# An antibody against a DUF1631 protein, replacement by replacement

One arginine on this target meets both CDR-L1 and CDR-L3 of the starting antibody, offering a long side chain to pack against and a charged tip for hydrogen bonds. The target is a DUF1631 domain-containing protein from Alphaproteobacteria, possibly just one domain of it. All structures and binding effects here come from computation, not experiment.

Target sequence: MSSLAKLTIKPVTRQTKLSPIEARRNKLLTAIDEQLQVADAAMRGEEYAVTLSRWSKNDAGEKVRVQRQKVVRSWFFAQDGGFYVQCKYGSKAIALSKDGNAVFVKQLADVKPVLETLRSATANGELDAYVAMAINTRKNRDKLAS

Starting antibody Fv: VH: QVQLVQSGAEVKKPGSSVKVSCKASGGSILEFVISWVRQAPGQGLEWMGWIIPLFEQTNYAQKFQGRVIITADESSNTAYMELNSLKSEDTAVYYCAKELDSIEGDGGEEEEEEDAIWGQGTMVTVSS VL: DIVLTQTPLSLPVSLGDQASISCRSSQSLLDSNGNIYLHWYLQKPGQSPKLLIYKASNRASGVPDRFSGSGSGTDFTLKISRVEAEDLGVYFCSQDYDVRTITFGAGTKLELK

A model of the two together, with the target as the first chain:
Amino acid sequence: MSSLAKLTIKPVTRQTKLSPIEARRNKLLTAIDEQLQVADAAMRGEEYAVTLSRWSKNDAGEKVRVQRQKVVRSWFFAQDGGFYVQCKYGSKAIALSKDGNAVFVKQLADVKPVLETLRSATANGELDAYVAMAINTRKNRDKLAS
Amino acid sequence: QVQLVQSGAEVKKPGSSVKVSCKASGGSILEFVISWVRQAPGQGLEWMGWIIPLFEQTNYAQKFQGRVIITADESSNTAYMELNSLKSEDTAVYYCAKELDSIEGDGGEEEEEEDAIWGQGTMVTVSS
Amino acid sequence: DIVLTQTPLSLPVSLGDQASISCRSSQSLLDSNGNIYLHWYLQKPGQSPKLLIYKASNRASGVPDRFSGSGSGTDFTLKISRVEAEDLGVYFCSQDYDVRTITFGAGTKLELK
């Protein structure tokens, strides 16, 4: 018996392109990780900023690389004697349940644990349907507000 | 790859009800808006209503308000359309369809489209 | 409700002909963001409808470039530059401008002379 006959040999093509669902998860995970930094900074009474790098044209019309600081807007805000934590995909806040679009906590220190929970839920696929619905340009979370 | 597979043809008497199923594969119906559309023999398309299963929200065309009930079941990944008080003019092929999504790209750049996907249709014949 | 009027209702062609189908809406399908909520479907004989063109001018995945859509506001056109046998069937325009109400045109049957 040949040495190869002992192996399970199958045809395969390596897949390097993420599915739309996996790509959406990764984008949301990245945004949550950024919001964890925002929450940490807020605990210190600070804003969190990131460096953006992009091509631009100078006064002579030459293409140059420009860097600038941008303050990251928080998903959380103080209201009703505590804090609401939204979850956003791009610029869109997503629903987190059939009837709710934010998590309420009483203290700023509680925001980070909520973000960690949202991170786990995202990784497990628990938010996939809510993300899909939020990015539907016509039938997003505005239905919940009515 | 999303597919919608509908239940088989039915023959019904006037005054009865029909419930057509629409099972999704290749994706969760919680991510879809599911419309129901019918087509009488030799006629055009007539929209009946939609459901957003994730939110259990429905909207019905005025013509069918009070006679149509659209539901979904997450565990079976299936949507349903029930049409009550059947009349001979309800004889048609009934389709379920995943509605077209327009998905905003990162930074508002390229939209990633998901095609509208239709089931194969279910013939419902109402005759005495 | 938004009424879509298709013309012609029947379009006999020879293979290789150019074909043009019109859809007129009773009101503008253009929103304040510049999106146009007019779509085109093809229903081949014995099949369910399939999306061809979305948002007036965008070809759906796998749709040949001989199909093109144009129009803005209330008047829309679907063109087929060179009709092939697989293009025969009934073409429907559809609107979802009002998220609560979807309507269809009556259809245009593209058939051989």

Numbering runs sequentially along each chain. Antibody residues are marked VH or VL, and unmarked residues belong to the target.

That arginine is Arg138, and it contacts VL Tyr37, Asp96, Tyr97 and Val99. In CDR-H2, VH Ile52, Leu54 and Phe55 cover a hydrophobic patch formed by Ala95, Ala129, Tyr130 and Met133. Acidic VH side chains pair with Lys27, Lys92, Lys98 and Lys139.

## Trial 1: VH Phe55→Ile and VL Tyr97→Gln

This form is predicted to perform worse against the target than the starting design. VH Phe55 originally packs against Ala95, Tyr130 and Met133, while VL Tyr97 has a backbone hydrogen bond with Arg138. The variant yields no reliable pose, so its contacts are unknown. Isoleucine may be too small to cover the patch, but either replacement could be responsible.

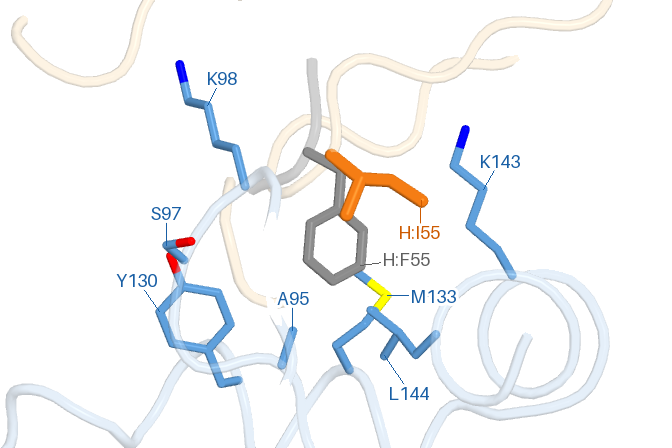
VH Phe55→Ile near Ala95, Tyr130 and Met133, with the old side chain gray, the new one orange and target residues blue. In every panel, a dashed line is a polar contact in that particular model; the discussion ignores those that don't recur across predictions.

## Trial 2: VH Leu54→Phe, VH Asp101→Glu and VL Arg100→Ile

Against the starting design, this variant loses on predicted affinity. Beforehand, VH Leu54 rests on Ala129 and Tyr130, VH Asp101 hydrogen-bonds to Asn136, and VL Arg100 has no stable contact. Again the complex cannot be modelled with confidence. A rigid ring could crowd the leucine's site, though the other replacements remain suspects.

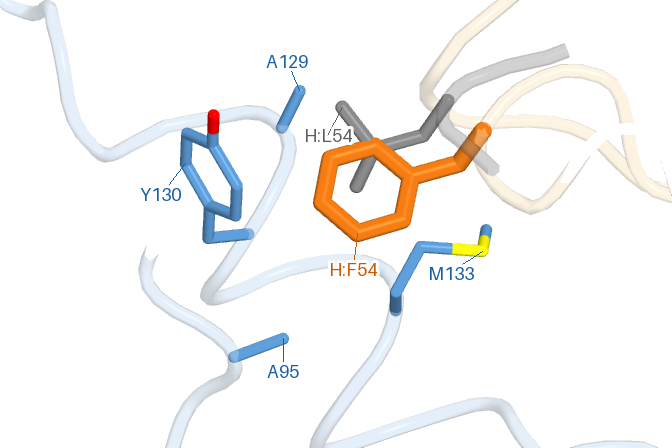
VH Leu54→Phe beside Ala95, Ala129, Tyr130 and Met133.

## Trial 3: VH Asp101→Tyr and VL Tyr37→Val

These replacements are neutral for predicted affinity. VH Tyr101 packs against Asn136 where the aspartate made a hydrogen bond, and the shorter VL Val37 gives up the tyrosine's contact with Arg138. A gain may offset a loss, or neither may matter much in this pose. The starting design stays in place.

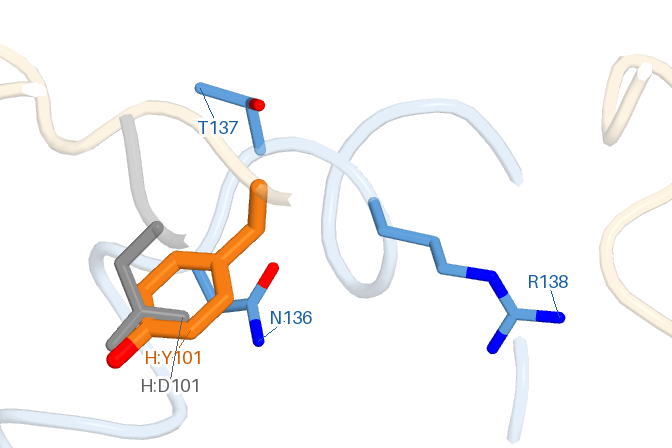
VH Asp101→Tyr with Asn136, Thr137 and Arg138.

## Trial 4: VH Ile52→Phe and VH Gly105→Phe

This pair renders the modelled antibody less sticky toward the target. VH Ile52 starts out against Met133 and Lys139, while VH Gly105 has no lasting contact. No dependable pose emerges with the phenylalanines. The first might overfill its space, or the second might restrict a bend in CDR-H3 that glycine allows.

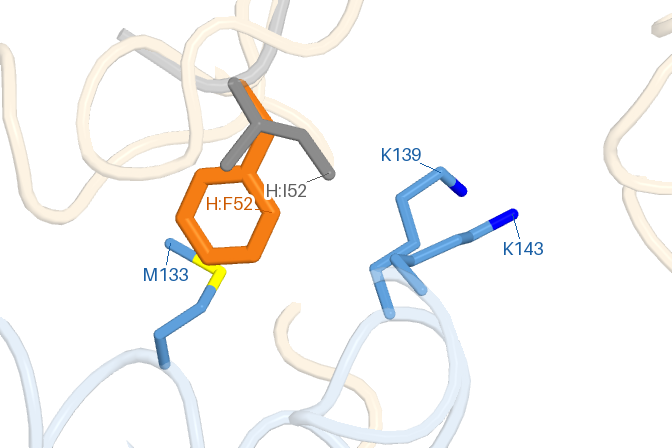
VH Ile52→Phe, laid onto the earlier pose, with Met133, Lys139 and Lys143.

## Trial 5: VH Gly108→Val and VL Thr101→Ala

This variant is predicted to bind more tightly and becomes the best design so far. Neither position touches the target consistently, before or after. Elsewhere, VH Glu104 gains a hydrogen bond to Thr137, VL Asp96 a salt bridge to Arg138, and VL Val99 packing against Lys139, while VH Asp101 loses its hydrogen bond to Asn136. The effect looks indirect, perhaps through loop shape, since valine permits fewer backbone conformations than glycine.

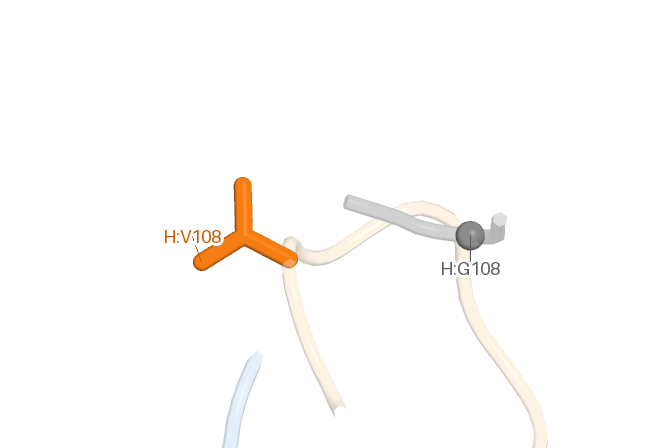
VH Gly108→Val, with the old antibody laid onto the new pose and no target residue close enough to draw.

## Trial 6: VH Asp101→Gln and VH Ser102→Asp

These replacements do not move predicted binding, and the best design so far is unchanged. VH Gln101 only brushes Asn136, as the aspartate did. VH Ser102 grazed Ile135, whereas VH Asp102 makes a backbone hydrogen bond with Asn136 and a salt bridge with Arg138. VH Asp106 also picks up Tyr89. However, VH Val33 leaves Met133 and VH Glu112 loses its salt bridge to Arg24, which may cancel the gains.

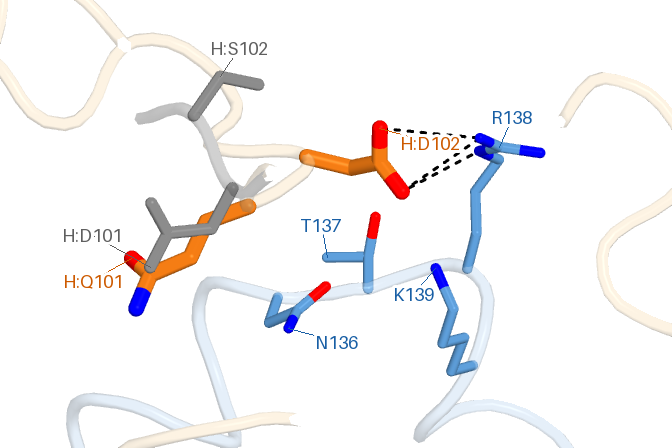
VH Asp101→Gln and Ser102→Asp near Asn136, Thr137, Arg138 and Lys139, with the old antibody laid onto the new pose.

## Trial 7: VH Glu31→Ala, VH Asp115→Lys and VL Asp31→Tyr

This form is predicted to outperform the best design so far, and replaces it. VH Glu31 packed on Ala129 but sat near the like-charged Asp128; alanine removes that likely repulsion and only skims Ala129 and Met133. VL Tyr31 lies against Arg141, where the aspartate had no stable partner. Aromatic rings suit arginine's flat guanidinium group. VH position 115 stays out of contact.

The pose also shifts. VH Val33 and Trp50 leave Lys139, while VH Val33 and Glu99 engage Arg138. Credit belongs to the replacements as a group.

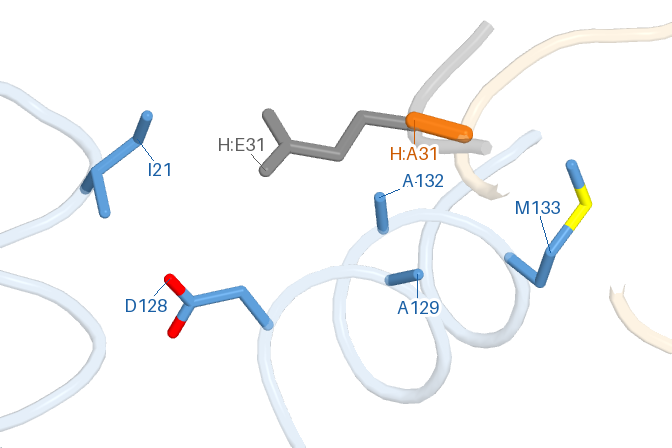
VH Glu31→Ala with Asp128, Ala129, Ala132 and Met133.

## Trial 8: VH Val108→Ala and VL Tyr31→Arg

This variant loses to the best design so far on computed affinity. VH Val108 has by now settled against Ala23, Arg24 and Lys27, and the smaller alanine loses that packing. VL Arg31 trades the tyrosine's contact with Arg141 for a position near Arg138, where positive charges should repel. The pose slips, returning VH Val33 and Trp50 to Lys139 and breaking the salt bridge from VH Glu99 to Arg138. Both replacements plausibly contribute.

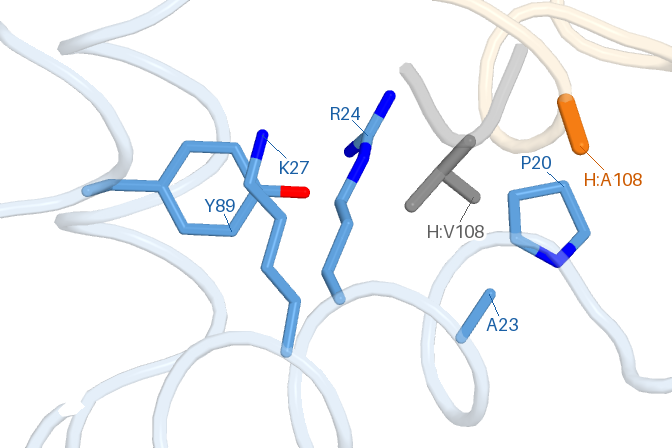
VH Val108→Ala with Pro20, Ala23, Arg24, Lys27 and Tyr89.

## Trial 9: VL Tyr97→Phe

The replacement leaves predicted affinity about the same, and is not kept. Both rings make only glancing contact with Arg141, so the tyrosine's hydroxyl appears dispensable.

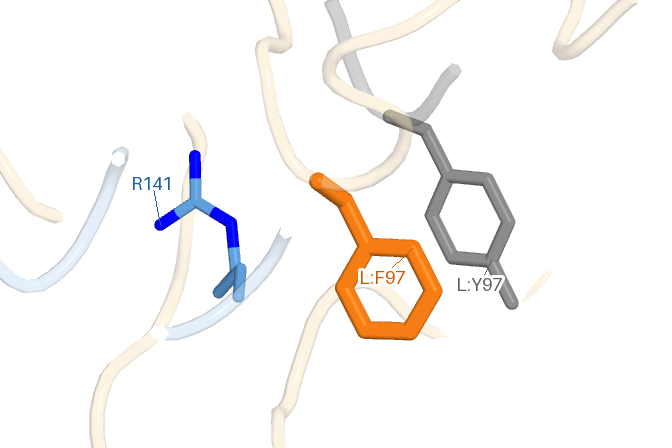
VL Tyr97→Phe beside Arg141.

## Trial 10: VL Tyr37→His

Histidine makes the antibody less sticky toward the target in the prediction. VL Tyr37 now packs against Arg141, and the smaller, more polar ring fails to hold that contact. VH Val33 also loses Arg138. This replacement comes alone, so the tyrosine does seem to matter here. Valine was tolerated in trial 3, but with an accompanying replacement and in a pose where this position faced Arg138.

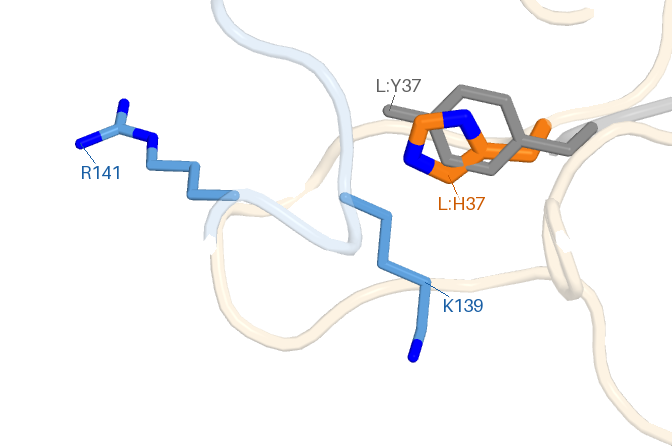
VL Tyr37→His with Lys139 and Arg141.

## Trial 11: VL Asp96→Glu

This variant is expected to bind much like the best design so far, which stays. VL Asp96 holds Arg141 through a salt bridge and a backbone hydrogen bond. The longer glutamate pairs with Arg138 and Lys139 instead, in a shifted pose where VH Val33 and Trp50 return to Lys139 and VH Glu99 releases Arg138. This basic stretch apparently offers an acid alternative partners of similar value.

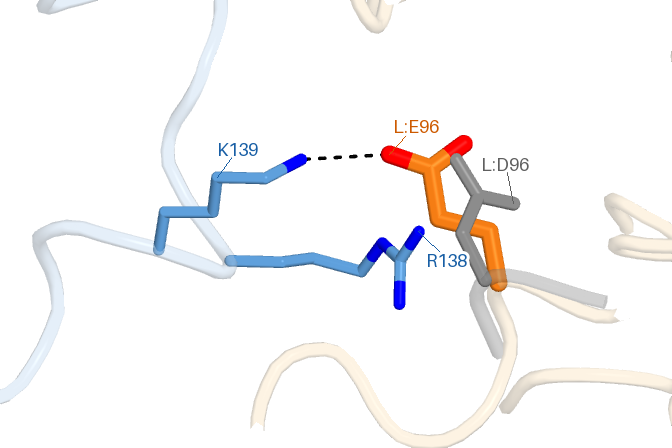
VL Asp96→Glu with Arg138 and Lys139, the old antibody laid onto the new pose.

## Trial 12: VH Asp101→Gln and VH Ser102→Asp

On the current background, the pair from trial 6 improves predicted binding and gives a new best design so far. VH Gln101 gives up the aspartate's hydrogen bond and packing with Asn136. VH Asp102 keeps the serine's backbone hydrogen bonds with Thr137, adds side-chain hydrogen bonding there, and forms a salt bridge to Arg138. VH Ala31 also settles on Ala129, and VH Val108 on Pro20.

The pose reached in trial 7 may place this loop where moving the negative charge along by one residue pays off. A neutral result can be worth revisiting once the pose changes.

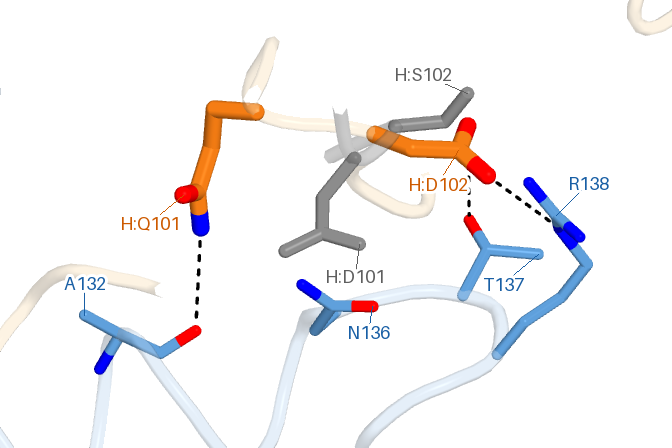
VH Asp101→Gln and Ser102→Asp with Ala132, Asn136, Thr137 and Arg138.

## Trial 13: VH Ile103→Val and VH Glu104→Lys

This form is predicted to perform on a par with the best design so far, and is set aside. VH Val103 packs on Ile135 just as isoleucine did. VH Lys104 loses the glutamate's salt bridge to Lys92 and its packing on Lys92 and Thr137, but keeps the main-chain hydrogen bond to Ile135. That bond may matter more than the charge. New contacts, including a salt bridge from VH Asp102 to Arg141, could also compensate.

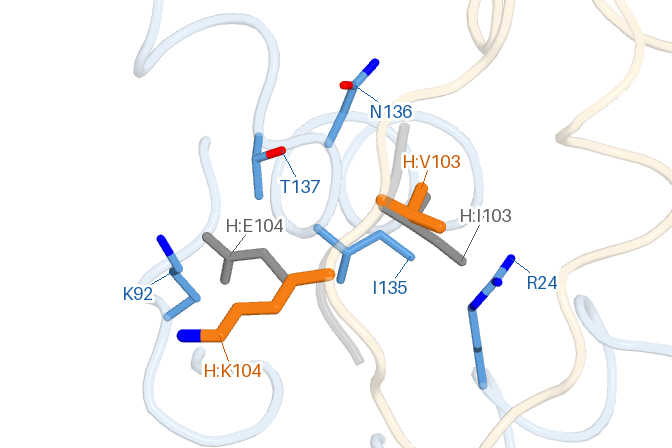
VH Ile103→Val and Glu104→Lys with Arg24, Lys92, Ile135, Asn136 and Thr137.

## Trial 14: VH Glu109→Ser

The serine variant wins on predicted affinity and is kept. The glutamate hardly touched Pro20, and the serine hardly touches Arg24, so direct contacts do not explain the gain. VH Glu110 and Glu113 now pack on Pro20 in place of VH Val108, and VH Phe55 gains Lys98 while VH Ala31 loses its packing on Ala129. Removing a charge from a run of glutamates may help the loop settle.

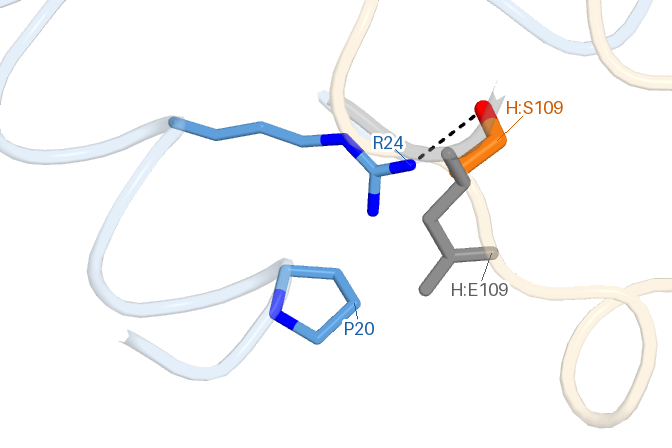
VH Glu109→Ser with Pro20 and Arg24.

## What this target wants from a binder

The design from trial 14 is the overall best, predicted to bind far better than the start, with a confidently modelled interface. It carries VH Ala31, Gln101, Asp102, Val108, Ser109 and Lys115, plus VL Tyr31 and Ala101.

Final sequences: VH: QVQLVQSGAEVKKPGSSVKVSCKASGGSILAFVISWVRQAPGQGLEWMGWIIPLFEQTNYAQKFQGRVIITADESSNTAYMELNSLKSEDTAVYYCAKELQDIEGDGVSEEEEEKAIWGQGTMVTVSS VL: DIVLTQTPLSLPVSLGDQASISCRSSQSLLYSNGNIYLHWYLQKPGQSPKLLIYKASNRASGVPDRFSGSGSGTDFTLKISRVEAEDLGVYFCSQDYDVRAITFGAGTKLELK

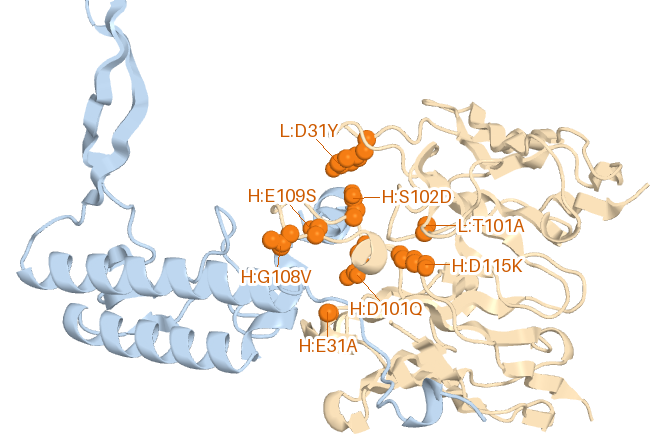
The final complex, with the target pale blue, the antibody pale orange and side chains that differ from the start as orange spheres.

The predictions favor surrounding Arg138 and Arg141 with both packing and negative charge. VH Val33, VH Trp50 and VL Val99 lie against Arg138 while VH Glu99 pairs with it. VL Tyr31 and Tyr37 pack on Arg141 while VL Asp96 supplies the salt bridge.

They also favor keeping hydrophobic VH Ile52, Leu54 and Phe55 on the patch around Tyr130 and Met133. CDR-H3 lies along Ile135 and Thr137, with hydrogen bonds from VH Asp102, an aliphatic side chain at VH 103 and the backbone of VH 104. Farther along, VH Val108 packs on Ala23 and Arg24, and VH Asp106 and Glu113 pair with Arg24.

Negative charge is favored only in the right places: the best design sheds it at VH 109 and, together with other replacements, next to Asp128. The predictions argue against histidine at VL 37. More tentatively, since these came in combinations, they discourage resizing the hydrophobic CDR-H2 residues, shrinking VH Val108 or placing a positive charge at VL 31.